# Recognition of an SRPBCC family protein by a nanobody

The target was an SRPBCC family protein from Levilactobacillus brevis: MTDQKLFINTVLIPADATRVHATLTNPQNLLKWVPEITAVDPETNVFVITRTRAAINQHEVLTVTSNATTVTYTSREGRLPYQLVFTIVGQASQTLLQETLFVPRNTGLPLTLLSPIAKHALKQNLEMLAILLRRPAMPD

The starting nanobody, numbered sequentially like the target, was: QLQLVESGGGLVQAGGSLRLSCTASGSADLMGWFRQGPGKEREFVAVIDDDTDDTYYVDSVKGRFTISRDNAKNTLYLQMNSLKSEDTAVYYCAATGVDTPPFDYWGKGTRVTVSS

Computed backbone of the complex, before any changes:
């Protein structure tokens, strides 16, 4: 693989692992916890993601894959292709969620400068996810 | 290959304290403590972020356990205070390698028994 790990973020979510997994496997939920995403348009087997103009990837095509303990977002057709791997460690009513960002080695972008900015931004989004899931799942 | 060695376990009365140590053979991105009680599945106890030093604890140990790290010694600590019988478990150190998914290296564990 030519991809490299840029960083890992961690968040503790007050929800069980099943709920976290289900939320992540449906990219429509990105509209609820990722403020810079403005549209998620489902197409056959992919999702077209639109982000604010300030984002590196204003447009991208997202594929979602998963197993029992991970959910992986694979992004293509943006300026920075990436793989975002969520690792889910559940424990009763809490979940330790880890988010690992992989990017290609030869991006043409100043990754040394961008990595801490992206790490911070994605961490803020994870904190919003934790807030979203603090509420009971009963509501529609 | 990262190797992890736990120490510091033992028998202690309820209300007592223990400090666990985990020495790593090299640098790791993310380290944490897990435990497995009798007849239970392994559960996370505490994790420390290697970049920010942010700490995360399972609710049942908040305020009683403190995770800390000595980077010069490649050593992770778990200070366990106000121990309860339900804290009885084998405690495992876990770590993430430089280019690997989270928590893919594990120690053999150290046993903690809390008596009434």
């Amino acid at each position: 693989m030519t991809d490299q790990k840029l960083f890992i973020n961690t968040v503790l979510i007050p929800a069980d692992a099943t709920r976290v997994h289900a939320t992540l496997t449906n990219p429509q939920n990105l509209l609820k916890w990722v403020p810079e995403i403005t549209a998620v348009d489902p197409e056959t087997n992919v999702f077209v993601i639109t982000r604010t103009r300030a984002a590196i990837n204003q447009h991208e095509v997202l594929t979602v894959t998963s197993n029992a303990t991970t959910v992986t977002y694979t992004s293509r057709e943006g300026r920075l292709p990436y793989q975002l791997v969520f690792t889910i460690v559940g424990q009763a009513s809490q979940t330790l969620l880890q988010e690992t960002l992989f990017v290609p080695r030869n991006t043409g972008l100043p990754l040394t400068l961008l990595s801490p900015i992206a790490k911070h931004a994605l961490k803020q989004n994870l904190e919003m996810l934790a807030i979203l899931l603090r509420r009971p799942a009963m509501p529609d | 290959q990262l190797q992890l060695v736990e120490s510091g376990g033992g028998l202690v009365q309820a209300g007592g304290s223990l400090r666990l140590s985990c020495t790593a053979s090299g640098s790791a991105d993310l380290m944490g403590w897990f435990r497995q009680g009798p007849g239970k599945e392994r559960e996370f106890v505490a994790v420390i972020d290697d970049d920010t030093d942010d700490t995360y604890y399972v609710d049942s140990v908040k305020g009683r356990f403190t995770i800390s790290r000595d980077n010069a010694k490649n050593t992770l600590y778990l200070q366990m205070n106000s121990l309860k019988s339900e804290d009885t478990a084998v405690y495992y150190c876990a770590a993430t390698g430089v280019d690997t998914p989270p928590f893919d290296y594990w120690g053999k564990g150290t046993r903690v028994t809390v008596s009434s």

All structures and effects on binding described here came from computation rather than experiment.

## The strands around target Thr10 and Gln98

The first variant combined Y56S and T100I. Binder Tyr56 had rested against target Thr10 and Leu96 and hydrogen-bonded to Lys123 and the Thr10 backbone, while binder Thr100 had made a backbone hydrogen bond to target Lys5. Predicted binding was weaker, and the starting design remained the parent sequence. Ser56 only grazed target Thr10 and Leu12, and Ile100 traded its hydrogen bond for contact with target Phe102. Serine was probably too short to replace the ring, although either mutation could have caused the loss.

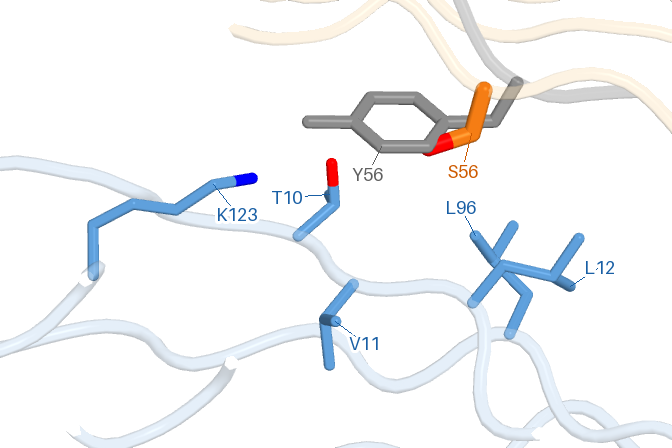
Y56S beside target Thr10, Leu12, Leu96 and Lys123, with the old side chain gray, the new one orange and target residues blue. The close-ups each come from a single predicted structure, whose polar contacts are dashed; a bond that most other predictions lack is treated as absent in the text.

D49V and F103I changed binder Asp49, which had brushed target Ile8 and Lys119, and binder Phe103, which had leaned on target Gln98. The variant ranked far worse. It could not be placed reliably on the target, so its contacts offered no explanation.

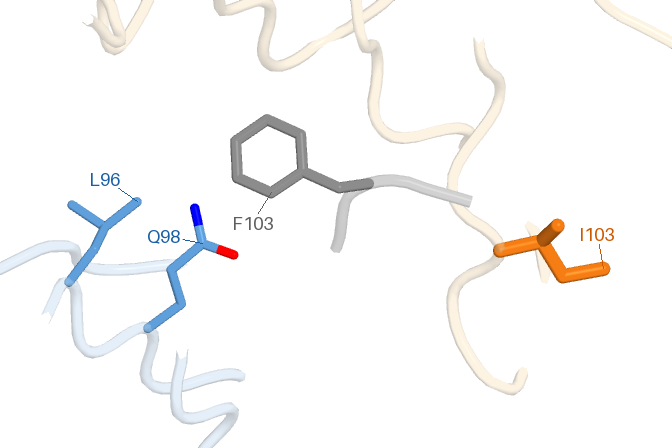
F103I near target Leu96 and Gln98, with the variant overlaid on the parent's pose.

L30E and P102A replaced binder Leu30 and Pro102, both of which had touched target Gln98, the proline also meeting Thr87. The modelled interface improved, and both mutations entered the parent sequence. Glu30 lay against target Ile8 and hydrogen-bonded to Thr10 and Gln98, while Ala102 kept the Thr87 contact. Binder Pro101 gained contacts with target Val85 and Thr100 and a backbone hydrogen bond to Thr87, though binder Val98 lost its bond to target Lys5. Glutamate plausibly suited these polar neighbours better than leucine, but removing a proline may also have let the loop settle.

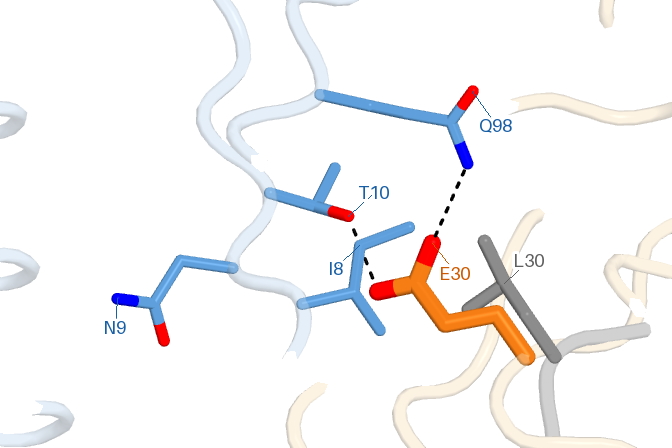
L30E among target Ile8, Asn9, Thr10 and Gln98.

## The binder's long loop and the framework beside it

A102T enlarged the binder alanine that sat against target Thr87. The result was a predicted loss, and alanine stayed. Thr102 touched the same residue, so the contacts did not account for the difference. A branched side chain may have fitted this part of the loop less comfortably.

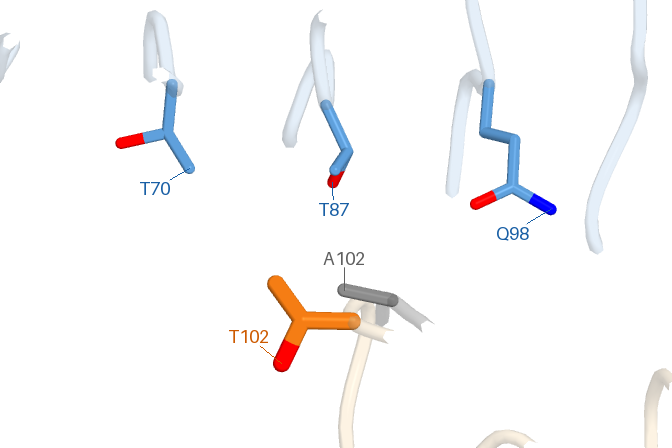
A102T beside target Thr70, Thr87 and Gln98.

T100W put a large aromatic group in place of binder Thr100, which had a backbone hydrogen bond to target Lys5. This variant ranked worse than the parent sequence. Trp100 reached target Phe102, but the hydrogen bond disappeared, as did a contact between binder Pro101 and that phenylalanine. Isoleucine had made a similar exchange, suggesting that bulky hydrophobic residues here drew the loop away from Lys5.

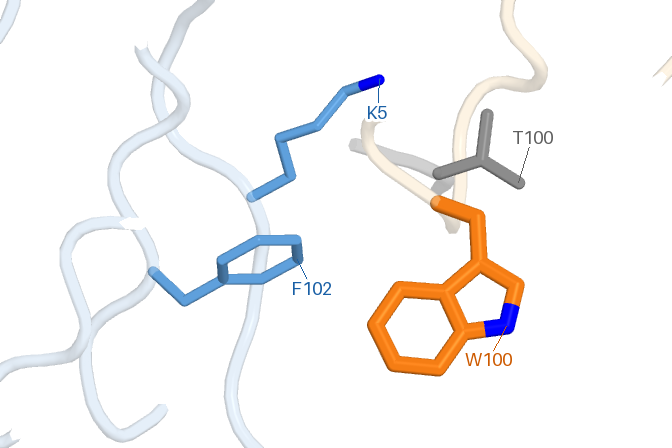
T100W with target Lys5 and Phe102.

T100S removed just a methyl group from the same binder threonine, the partner of target Lys5. Predicted binding was essentially unchanged, and threonine was retained. Ser100 preserved the backbone hydrogen bond, and binder Val58 picked up a contact with target Gln91. The methyl group seemed dispensable as long as the backbone bond survived.

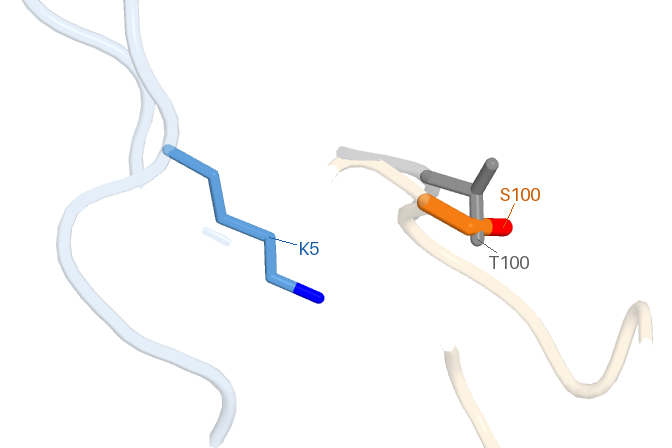
T100S next to target Lys5.

D49S and T96I were made together. In the parent sequence, binder Asp49 by now formed a salt bridge with target Lys119, and binder Thr96 touched target Ile8. The pair brought a predicted gain and was carried forward. Ser49 had no persistent partner, whereas Ile96 stayed against Ile8. Elsewhere, binder Val58 met target Gln91, and binder Asp51 stopped packing against Lys119. Isoleucine was perhaps a better match for the hydrophobic Ile8, and the salt bridge appeared expendable, but neither mutation was tested alone.

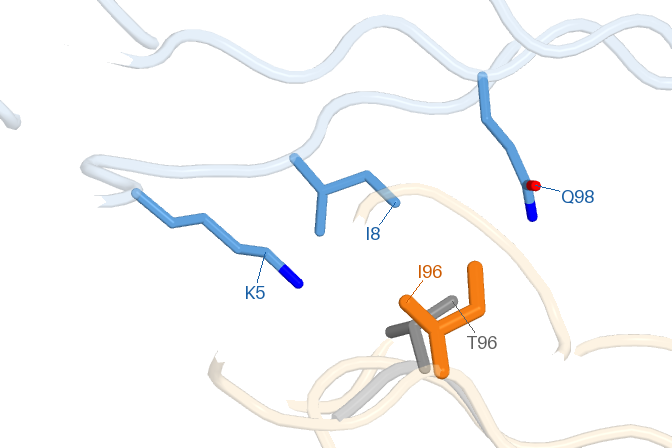
T96I among target Lys5, Ile8 and Gln98.

V47S and D99W altered binder Val47, which had nestled against target Leu96, and binder Asp99, which had only skimmed target Lys5 and Phe102. The modelled interface deteriorated sharply. Ser47 scarcely reached Leu96, and Trp99 made no more than a glancing contact with Lys5. A hydrophobic contact had apparently been weakened with nothing in return, although the tryptophan may have carried its own cost.

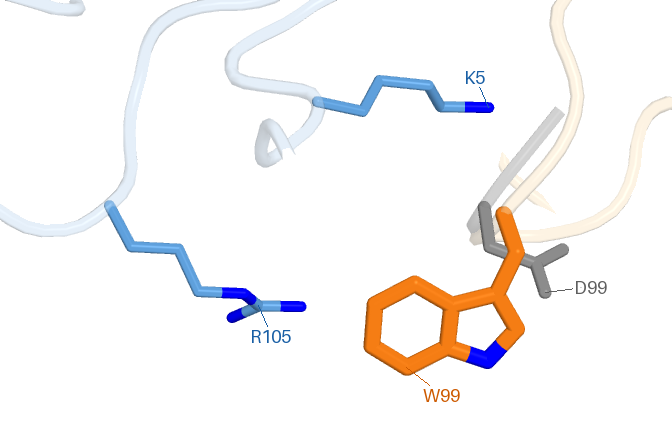
D99W near target Lys5 and Arg105.

## Polar contacts with target Lys5, Thr10 and Lys123

Y56Q changed only the binder tyrosine that spanned target Thr10, Leu96 and Lys123. Predicted binding was much weaker. Gln56 found a hydrogen bond to the backbone of target Leu12 but reproduced none of the tyrosine's interactions. Binder Phe34 also lost its packing against target Val89, as did binder Phe44 and Val58 against Gln91. Together with the serine variant, this suggested that a polar group was insufficient without the reach and flat surface of the ring.

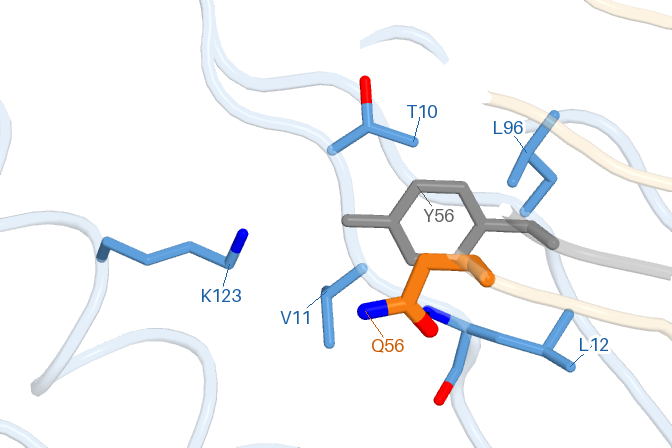
Y56Q beside target Thr10, Leu12, Leu96 and Lys123.

D29I and D54F made two binder aspartates hydrophobic. Asp29 had formed a salt bridge with target Lys5, while Asp54 had lacked a regular partner. A large predicted loss followed, and no dependable arrangement of the complex emerged. Removal of the charge facing Lys5 was a plausible cause, but it could not be separated from the effect of the phenylalanine.

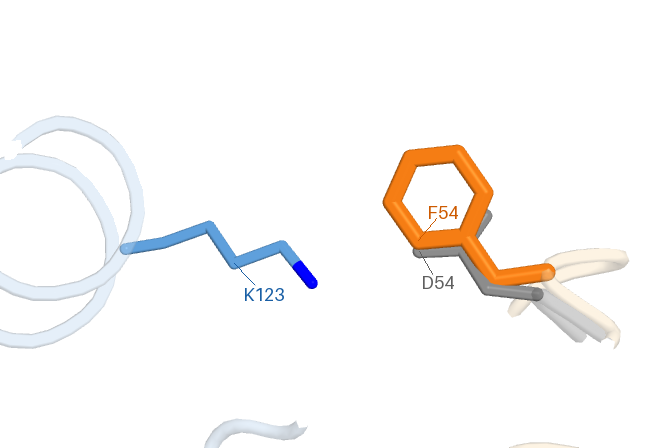
D54F near target Lys123, with the variant superimposed on the parent's pose.

E30Q and I96V were conservative mutations of binder Glu30, hydrogen-bonded to target Thr10 and Gln98, and binder Ile96, which like Glu30 touched target Ile8. The variant ranked about level with the parent sequence and was not adopted. Both new residues kept those contacts, while binder Pro101 added a backbone hydrogen bond to target Thr100 and binder Ala102 settled against target Thr87. Position 30 therefore seemed to depend more on hydrogen bonding than on negative charge.

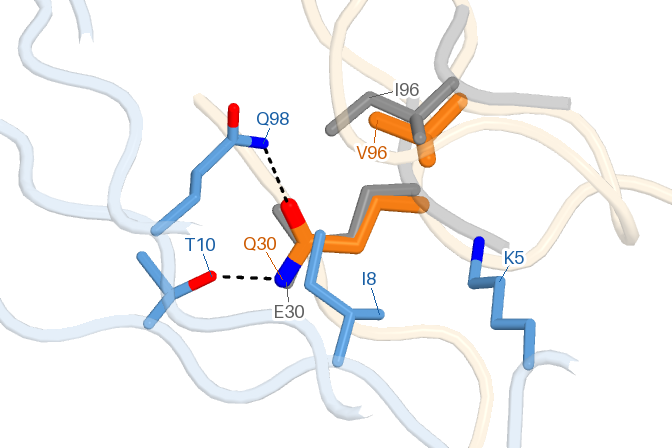
E30Q and I96V with target Lys5, Ile8, Thr10 and Gln98.

## The binder loop near target Lys119

D50F replaced a binder aspartate that had no lasting contact with the target. Predicted binding was stronger, and the mutation joined the parent sequence. Phe50 had no stable partner either, though binder Ile96 gained a contact with target Gln98. Direct contacts did not explain the gain, which may have arisen from a change in loop shape or local charge.

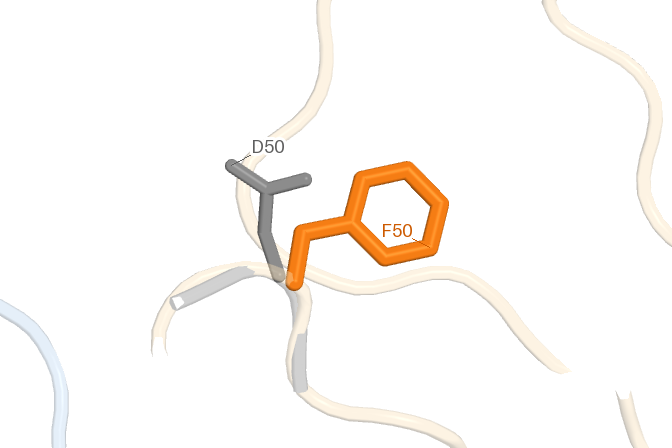
D50F on the binder, with no target residue close enough to be drawn.

## Target Lys5 and the neighbouring strand surface

D29W and E30H put rings in place of binder Asp29, paired with target Lys5, and binder Glu30, bonded to target Thr10 and Gln98. This combination ranked far worse and yielded no trustworthy model of the complex. Lost charge pairing or crowding by the rings could have been responsible, but there were no contacts by which to judge.

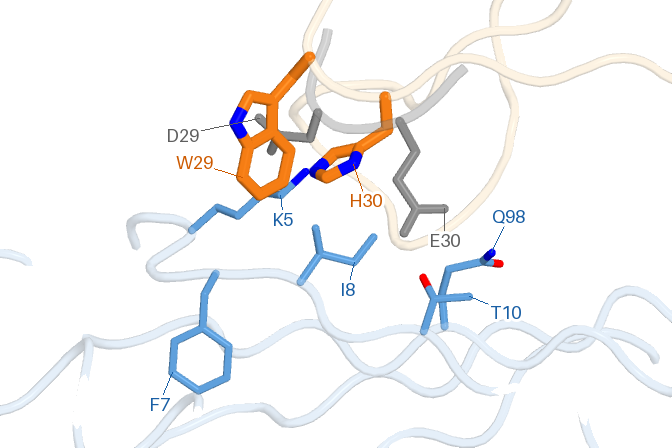
D29W and E30H overlaid on the parent's pose, near target Lys5, Phe7, Ile8, Thr10 and Gln98.

D29L and S49D moved a negative charge from the binder position paired with target Lys5 to one that had lightly touched target Thr10. The predicted loss was large. Leu29 lay against target Lys5 and Ile8, and Asp49 recovered its salt bridge with Lys119. Among other shifts, binder Phe34 parted from target Val89 and binder Ile96 from Gln98. A bridge to Lys119 apparently could not substitute for the one to Lys5.

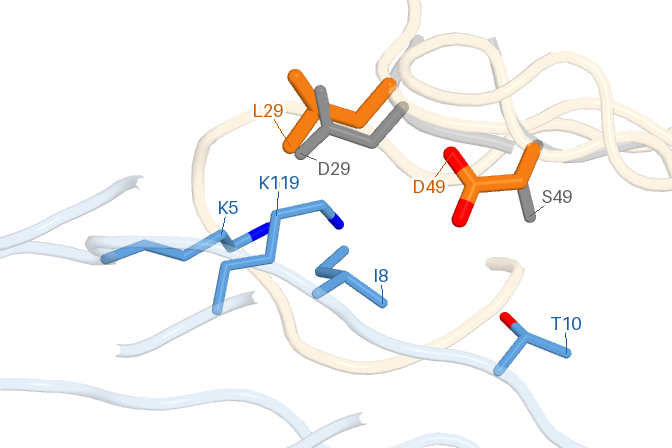
D29L and S49D with target Lys5, Ile8, Thr10 and Lys119.

D29M and V47M introduced methionines at binder Asp29, the partner of target Lys5, and binder Val47, the partner of target Leu96. The modelled interface deteriorated greatly. Met29 hardly met Lys5, Met47 rested on target Thr10 instead of Leu96, and binder Glu30 lost its hydrogen bonds to Thr10 and Gln98. The missing salt bridge probably contributed, and the longer side chain at position 47 may have disturbed the polar network.

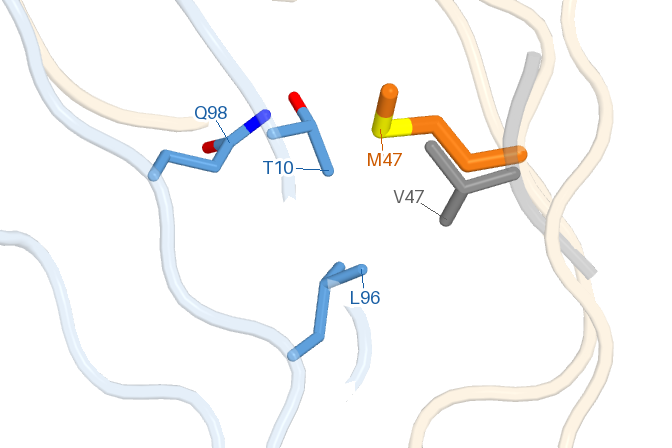
V47M among target Thr10, Leu96 and Gln98.

Y56L and A102D changed binder Tyr56, with its contacts to target Thr10, Leu96 and Lys123, and binder Ala102, then only just touching target Thr87. Predicted binding was far weaker, and the nanobody's position on the target was left uncertain. Leucine lacked the tyrosine's hydroxyl, and aspartate added charge where even threonine had been unfavorable, so both may have contributed.

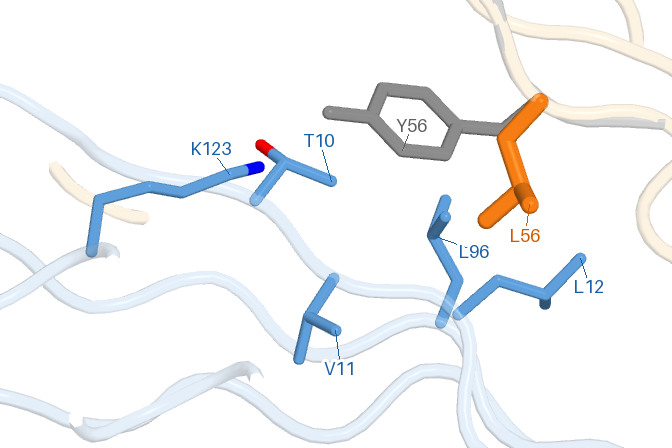
Y56L superimposed on the parent's pose, beside target Thr10, Leu12, Leu96 and Lys123.

## The interface as a whole

The best design carried L30E, D49S, D50F, T96I and P102A. It ranked far better than the starting nanobody, and its interface was predicted with confidence.

Its sequence was: QLQLVESGGGLVQAGGSLRLSCTASGSADEMGWFRQGPGKEREFVAVISFDTDDTYYVDSVKGRFTISRDNAKNTLYLQMNSLKSEDTAVYYCAAIGVDTPAFDYWGKGTRVTVSS

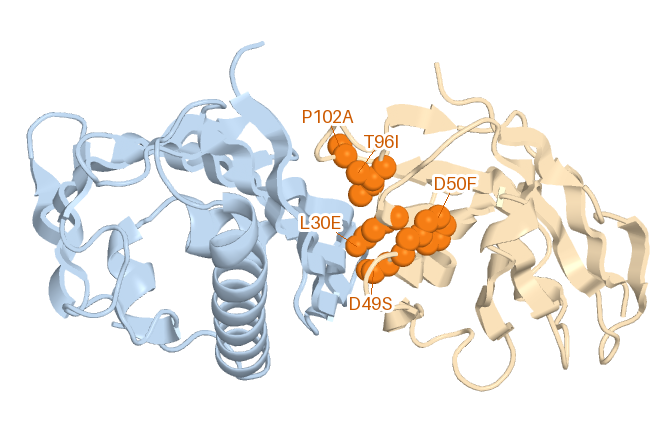
The final complex, with the target pale blue, the binder pale orange and side chains that differ from the start as orange spheres.

The predictions favored a binder with tyrosine at position 56, linking target Thr10, Leu96 and Lys123, and aspartate at 29, facing target Lys5. Every replacement of Asp29 came with a large predicted loss, though always alongside another mutation. Binder position 30 suited glutamate or glutamine, able to hydrogen-bond to target Thr10 and Gln98. Hydrophobic contact came from binder Phe34, Phe44 and Val47 over target Leu12, Val89 and Leu96, and from isoleucine or valine at binder position 96 against target Ile8. Binder Glu43, Asp51 and Asp59, never varied, supplied polar contacts to target Gln91, Lys119 and Gln94, respectively.

In the binder's long loop, the models preferred threonine or serine at 100 and alanine at 102, flanking a well-seated Pro101. They also favored phenylalanine at 50, for unclear reasons, and did not require an acid at 49. They argued against bulk at 100, against giving up Tyr56 and, less directly, against replacing Val47 or trading the charge at 29 for hydrophobic surface.